Side-chain swaps in a minibinder against anaphase-promoting complex subunit 10

The target is subunit 10 of the anaphase-promoting complex, a cell-cycle ubiquitin ligase, from Schizosaccharomyces pombe.

Target sequence: MAQIRQEALKKQKSETQKSTEGFVDIGNLAQWTCSSEKSGFPIRLVRDDNIDTYWQSDGSQPHTIHIKFVKRVSIKYVSMYLQYTLDESYTPSTLRISAGTGFQDLEIVTTVQVEEPTGWVHVPVGDFGRNGLLDVHLIQIKILANHQSGKDSHVRLIKIYAPEIEQPAIAVDEIPYTSLQFISRNQLR

Starting binder, 65 residues: MTHEEAIRQYLRRYRPDLQLQRILMIVHKKDGRYLVFVILREGDRIFRAALLLNSQKEVLAHIEL

Predicted complex (target, then binder):
Amino acid sequence: MAQIRQEALKKQKSETQKSTEGFVDIGNLAQWTCSSEKSGFPIRLVRDDNIDTYWQSDGSQPHTIHIKFVKRVSIKYVSMYLQYTLDESYTPSTLRISAGTGFQDLEIVTTVQVEEPTGWVHVPVGDFGRNGLLDVHLIQIKILANHQSGKDSHVRLIKIYAPEIEQPAIAVDEIPYTSLQFISRNQLR
Amino acid sequence: MTHEEAIRQYLRRYRPDLQLQRILMIVHKKDGRYLVFVILREGDRIFRAALLLNSQKEVLAHIEL
Repeated sequence: MAQIRQEALKKQKSETQKSTEGFVDIGNLAQWTCSSEKSGFPIRLVRDDNIDTYWQSDGSQPHTIHIKFVKRVSIKYVSMYLQYTLDESYTPSTLRISAGTGFQDLEIVTTVQVEEPTGWVHVPVGDFGRNGLLDVHLIQIKILANHQSGKDSHVRLIKIYAPEIEQPAIAVDEIPYTSLQFISRNQLR
Repeated sequence: MTHEEAIRQYLRRYRPDLQLQRILMIVHKKDGRYLVFVILREGDRIFRAALLLNSQKEVLAHIEL
């Protein structure tokens, strides 16, 4: 068990680094809600960076997760950690991602089928936006179906990836922060 | 015809040097096309790729990742 978990963590870090190089998870900037949750398995568990914990739904399909940012953000990936070998019939198989400024203007971004996932699934939502990025204020993840015709769903982690902000190209006459103590490499979180 | 059958048929016909190992994810685009993420094998080399399929599941293009 411990060795298998260690190997999974090593694989997850390597795969995440390759797929998400140049992006940072900004999920901590959002409010997270869901349509239902089983006692002891609340939605906040998708943000605890622990692949052994999960949110579990406790209502009827479709299950929904809403991710609301205070300000509009530009994102590349909606990423979910799904583990079919452990979760079996609780593993989502069909997901619908919608985006908008509020619930009344949500529009479908994409519908995704995931095939027996064993780790991170990076949905490239930015491909449906401008310049490779999707501008959003509210993201809805709708779980339409599970593997094996399961009803309740497990999701172990969710991350929202936005471009790592590099410092703007610096023109000498336009630098508002020319001292190294003013410069920050992390403008978005 | 499934996405898997369509991809295997395409590879047999146009890239017999490549074997489909696994489909990872199928992204259904708004215009009816599909973006399919896969693992391919070329001899001893295993690598990720993305294939673009039209709404009739004909492979239009692919990119090694």

The site considered here centres on target strands E107–E115 and V121–P124 and their adjoining loops. All structures and binding changes below are computed predictions, not experimental observations.

Each variant is made from the parent sequence, the best design so far, and compared with it. Residues belong to the binder unless marked as the target's.

1. Problem: True or false: R12->K + S55->K makes this a weaker binder. Solution: False; predicted binding barely shifts. Neither the starting binder nor this variant, altered in the helix and a loop, can be placed reliably on the target.

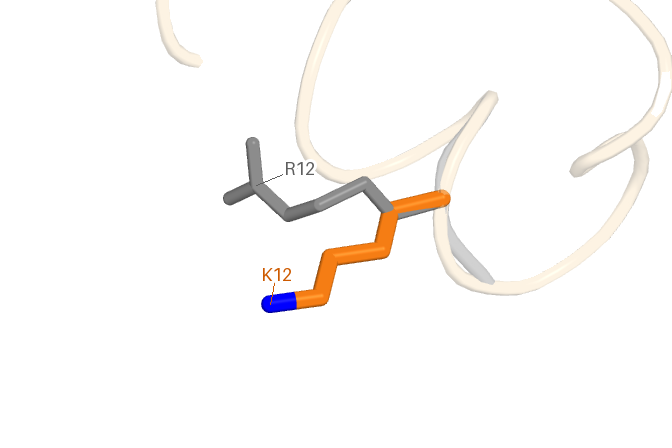
R12->K, with the old binder overlaid on the new pose, the old side chain gray and the new orange; target residues, otherwise blue, are too distant to draw. Each close-up shows one of several predicted models, with close polar atoms joined by dashes; the description keeps to bonds found in a majority of the models.

2. Problem: Does K29->L + H62->L give better affinity than the parent sequence has? Solution: No, predicted affinity is about equal. Hydrophobic leucines in the first and fourth strands leave the docking unresolved.

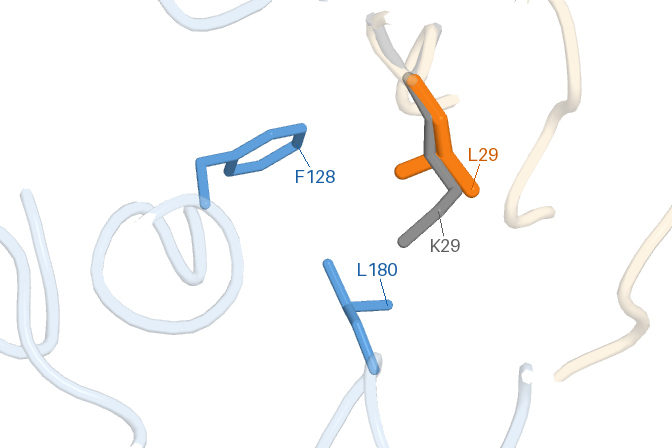
K29->L, with target F128 and L180.

3. Problem: Does H28->G weaken binding? Solution: Yes, it is predicted to. Flexible glycine may destabilize the first strand, though there is no dependable pose to check.

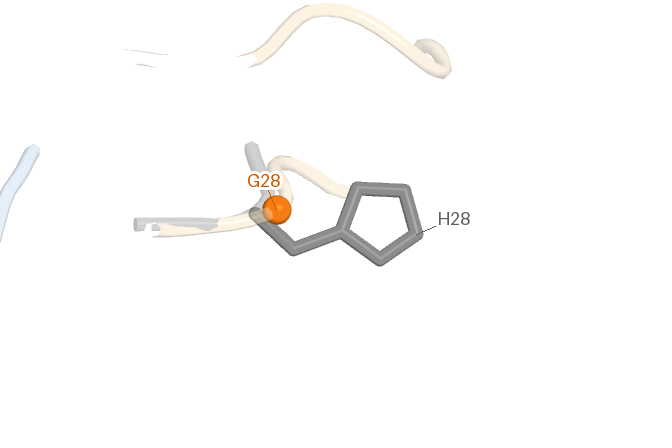
H28->G, with no target residue near enough to draw.

4. Problem: True or false: Q19->E + F37->Y + I39->K + L60->I yields a weaker binder. Solution: True, modelled binding becomes weaker. With four strand positions changed and the docking uncertain, no single swap can be blamed.

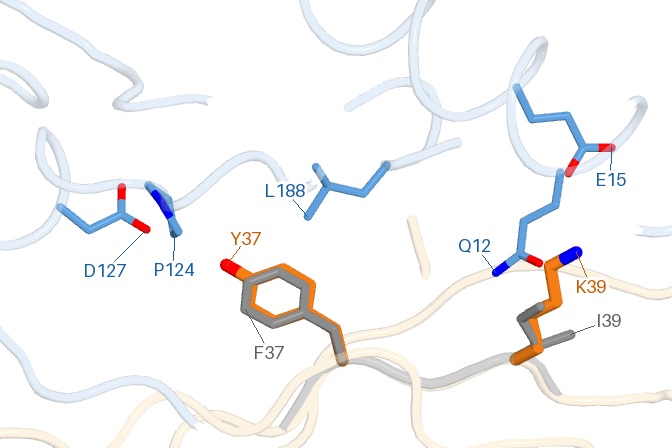
F37->Y + I39->K, with target Q12, E15, P124, D127 and L188.

5. Problem: Does I26->T + K30->F improve on the parent's affinity? Solution: No, computed affinity is poorer. The first strand gains a polar group and the following loop trades a charge for an aromatic ring, but no trustworthy contacts explain the loss.

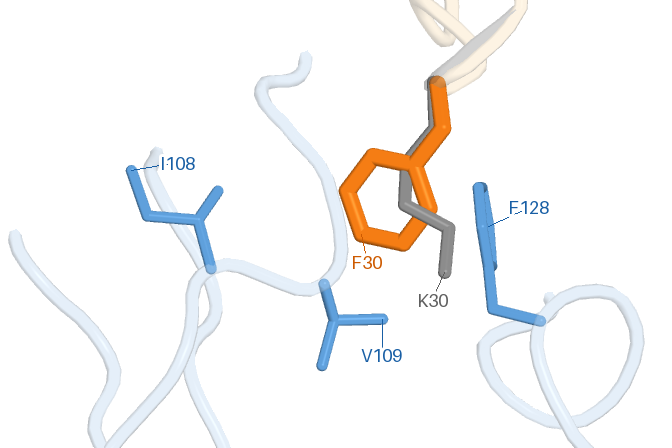
K30->F, with target I108, V109 and F128.

6. Problem: Does I23->H + L24->K + H28->Y + L35->Y weaken binding? Solution: Yes, in the prediction it does. Replacing three aliphatic side chains in the first two strands might unsettle the sheet. The binding geometry remains undetermined.

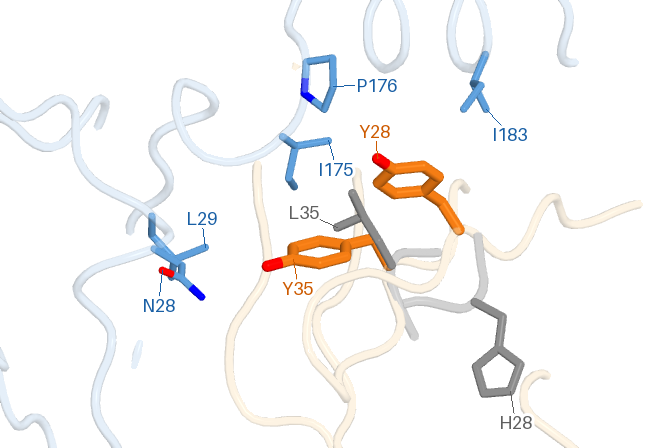
H28->Y + L35->Y, with target N28, L29, I175, P176 and I183.

7. Problem: True or false: I26->H makes the binder weaker. Solution: False, it is predicted to bind more strongly and becomes the parent sequence. A credible pose appears, with H26 in the first strand forming a backbone-to-backbone hydrogen bond with target Q113, as paired strands do. H26 also rests against target Q113 and E115 and hydrogen-bonds to the latter. Its ring plausibly suits these polar neighbours, helping the strand settle.

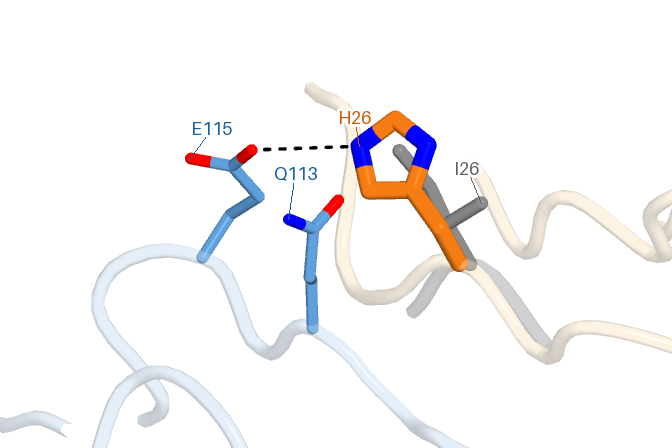
I26->H, with target Q113 and E115.

8. Problem: Does L18->Q + H26->I + L52->I + I63->E give better affinity than the parent has? Solution: Yes, predicted affinity is slightly better, and all four swaps carry forward. The restored I26 loses histidine's packing and its bond to target E115, yet keeps the backbone bond to target Q113, so pairing does not require histidine here. The pose shifts, and H28 gains a hydrogen bond to target Q113. Positions 18, 52 and 63 make no lasting target contact before or after, leaving the source of the gain unclear.

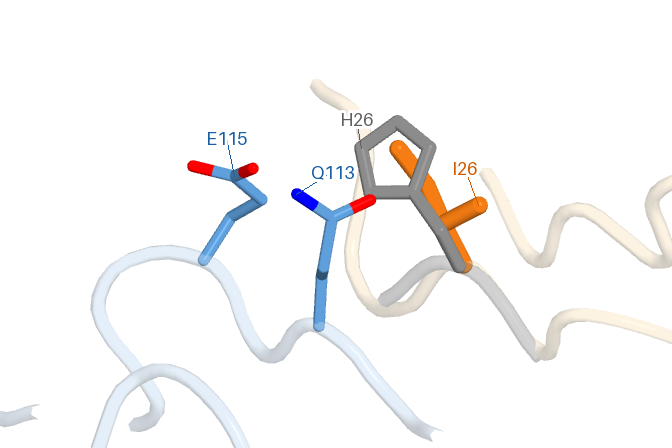
H26->I, with target Q113 and E115.

9. Problem: Does R13->K + H28->E + E42->D + S55->K weaken binding? Solution: No, modelled binding looks unaffected, and the parent stays. E28 loses histidine's packing and its bond to target Q113 but retains backbone hydrogen bonds to target T110 and T111, suggesting that the backbone matters most here. The other swapped positions lie off the interface. In the shifted pose, a salt bridge from R22 to target E116 may offset the losses.

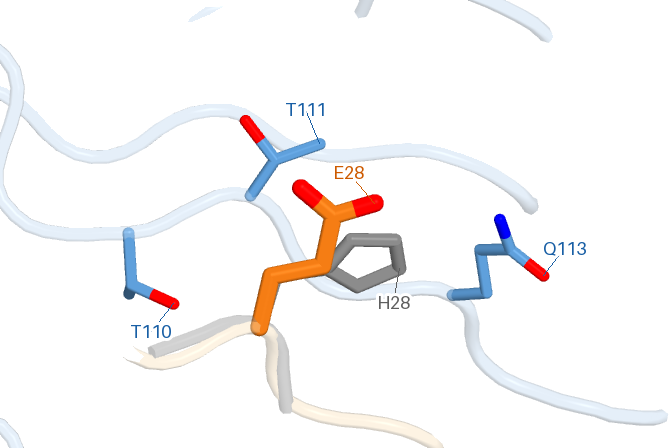
H28->E, with target T110, T111 and Q113.

10. Problem: True or false: E4->A + K29->R produces a weaker binder. Solution: False; computed binding hardly moves, and neither swap is kept. R29 lies against target F128, which K29 only grazes, while helix position 4 stays out of contact. The extra packing brings no evident benefit.

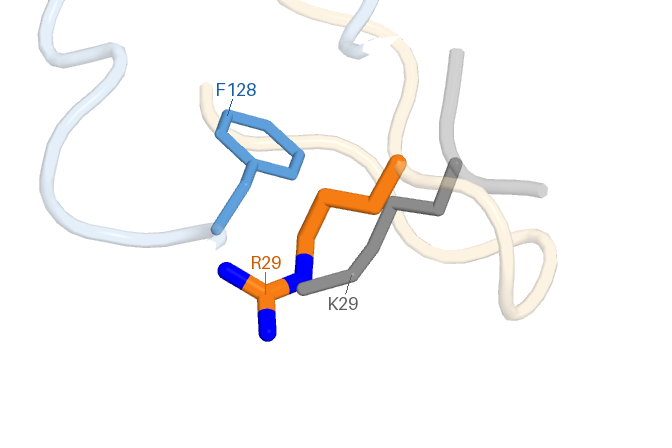
K29->R, with target F128.

11. Problem: Does Q21->E + A61->K raise affinity above the parent's? Solution: Yes, predicted affinity is far better, making this the parent sequence. Neither strand position holds a steady target contact before or after. Instead the binder repositions: K29 hydrogen-bonds to the backbone of target P124 and G126, and K30 forms a salt bridge with target E107, while I23 and V27 lose some packing. The new polar contacts may explain the gain, but neither swap can be credited alone.

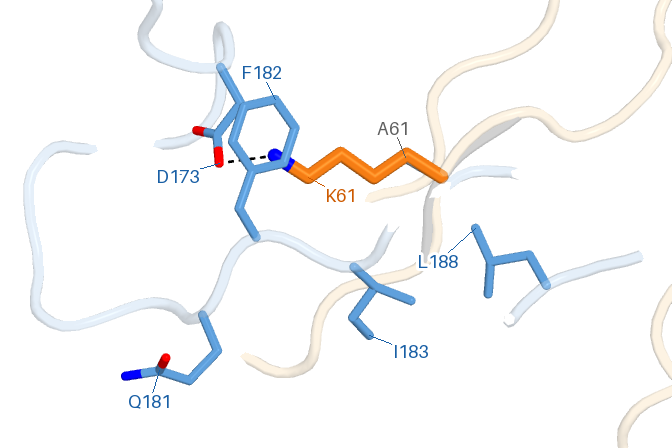
A61->K, with target D173, Q181, F182, I183 and L188.

12. Problem: Does Y10->W + R48->Q + K61->A + H62->M weaken binding? Solution: No, expected binding is much the same, so the parent stands. In the third strand, R48 only brushes target S19, whereas Q48 meets target E15 and hydrogen-bonds to the backbone of target T16 in a shifted pose. The other three positions make no persistent contact. K61 therefore seems dispensable, unless the accompanying swaps compensate.

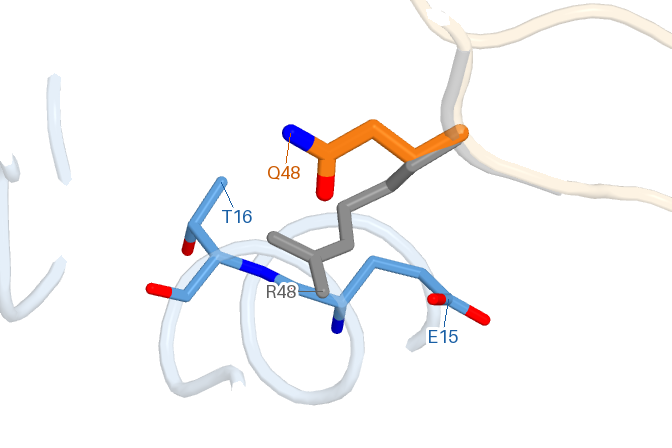
R48->Q, with target E15 and T16.

13. Problem: True or false: E63->I makes the binder weaker. Solution: True, predicted binding weakens. Neither side chain steadily touches the target, although elsewhere M25 moves its packing from target V114 to target V123. This fourth-strand position may prefer a polar residue, but direct contacts do not explain why.

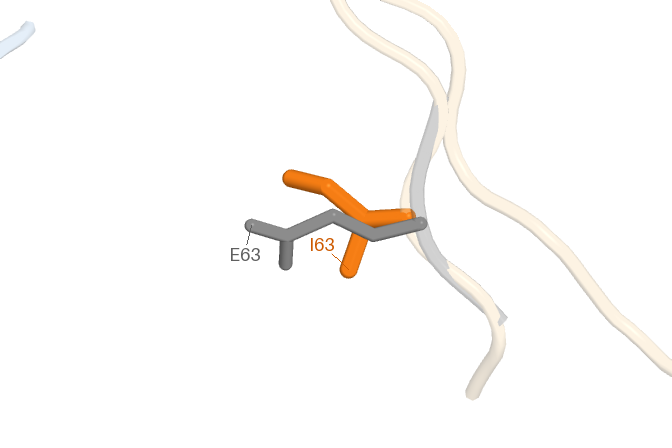
E63->I, with no target residue within drawing distance.

14. Problem: Does H28->T + A50->F give better affinity than the parent has? Solution: No, modelled affinity is about equal, and the parent remains. T28 gives up packing against target T111 but preserves the backbone bonds to target T110 and T111, again suggesting tolerance at this position. Position 50, in the third strand, stays off the interface.

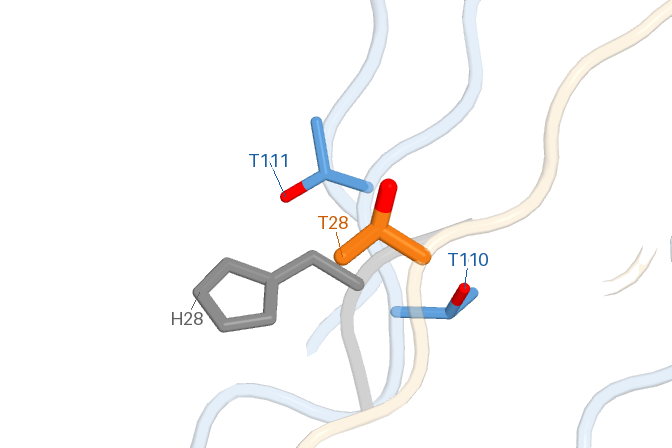
H28->T, with target T110 and T111.

15. Problem: Does Y14->Q + K29->W + L60->W + K61->V weaken binding? Solution: Yes, predicted binding falls sharply. W29 still lies against target F128 but lacks lysine's hydrogen bonds to the target backbone. The binder shifts, and K30 loses its salt bridge to target E107. New contacts, including W60 with target L188 and V61 with target T178 and F182, apparently cannot compensate. The lost polar anchors are a plausible cause, though no swap is isolated.

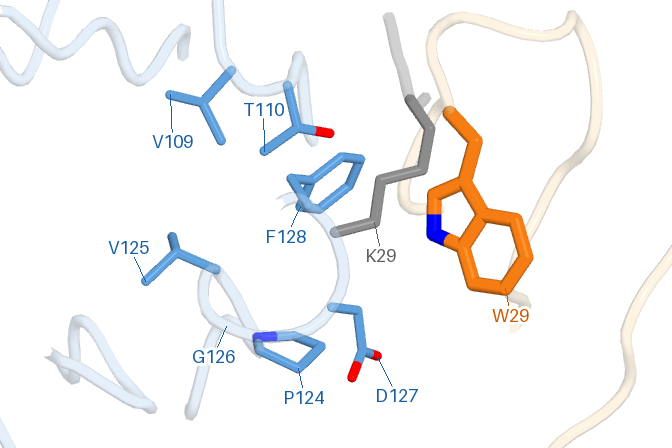
K29->W, with target V109, T110 and P124 through F128.

16. Problem: True or false: E63->Q yields a weaker binder. Solution: False; computed binding scarcely changes, and E63 stays. Unlike glutamate, Q63 touches and hydrogen-bonds to target D173, while the altered pose separates F37 from target P124. Since glutamine is tolerated and isoleucine is not, polarity seems more important here than charge.

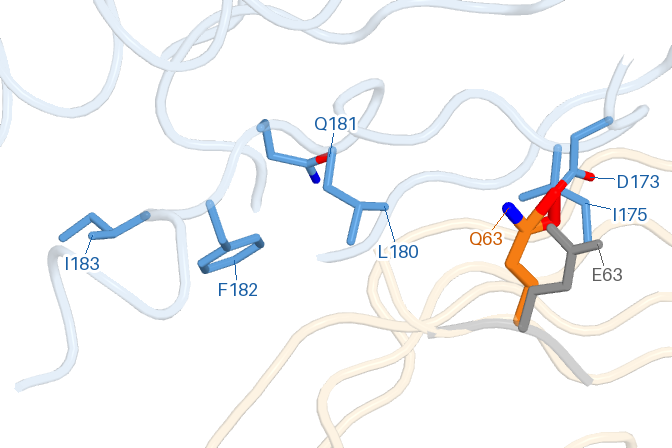
E63->Q, with target D173, I175 and L180 through I183.

17. Problem: Does A50->M + I52->Y improve on the parent's affinity? Solution: No, predicted affinity is far poorer. I52 sits against target F128 in the parent, whereas neither Y52 nor M50 maintains a target contact. The pose moves, breaking K29's bond to target P124 and M25's contact with target V114. Two larger side chains may crowd the third strand's surroundings, and either could be responsible.

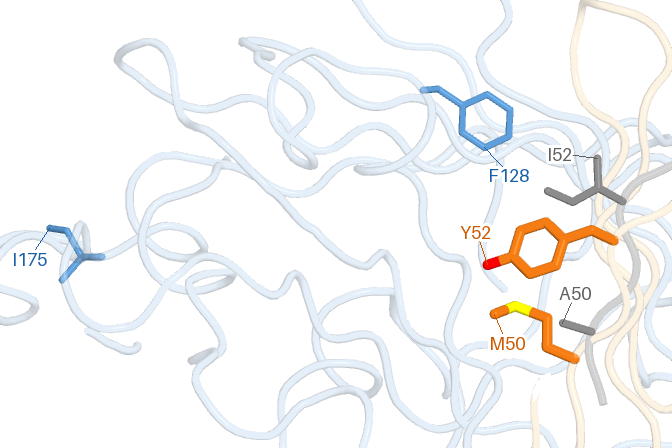
A50->M + I52->Y, with target F128 and I175.

The best design overall is variant 11, predicted to bind far better than the start, with a confidently modelled interface. Its net changes are L18->Q + Q21->E + L52->I + A61->K + I63->E.

Final sequence: MTHEEAIRQYLRRYRPDQQLERILMIVHKKDGRYLVFVILREGDRIFRAALILNSQKEVLKHEEL

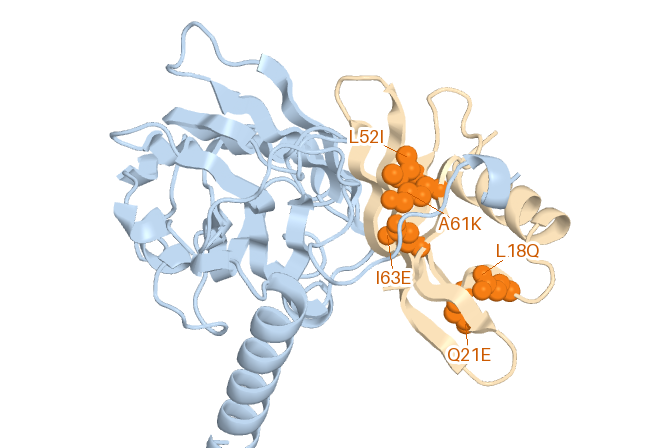
The final complex, with the target pale blue, the binder pale orange and side chains that differ from the start as orange spheres.

The predictions favor a binder whose first strand pairs with the target's, joining the backbones of L24, I26 and H28 to target E115, Q113 and T111 respectively. Position 26 accepts histidine or isoleucine, and position 28 appears to accept histidine, glutamate or threonine. Hydrophobic side chains supply most of the packing: M25 against target V112, V114 and V121, V27 against target T110, L35 and F37 against target P124, and I52, joined by R33, against target F128.

Long, positively charged side chains secure both ends of the modelled pairing. R22 and K29 donate hydrogen bonds to the target backbone, and K30 pairs with target E107. Away from the interface, the predictions favor a polar residue at 63 and the combination of E21 and K61. They disfavor glycine at 28, isoleucine at 63 and, judging only from combined swaps, tryptophan at 29 or added bulk at 50 and 52.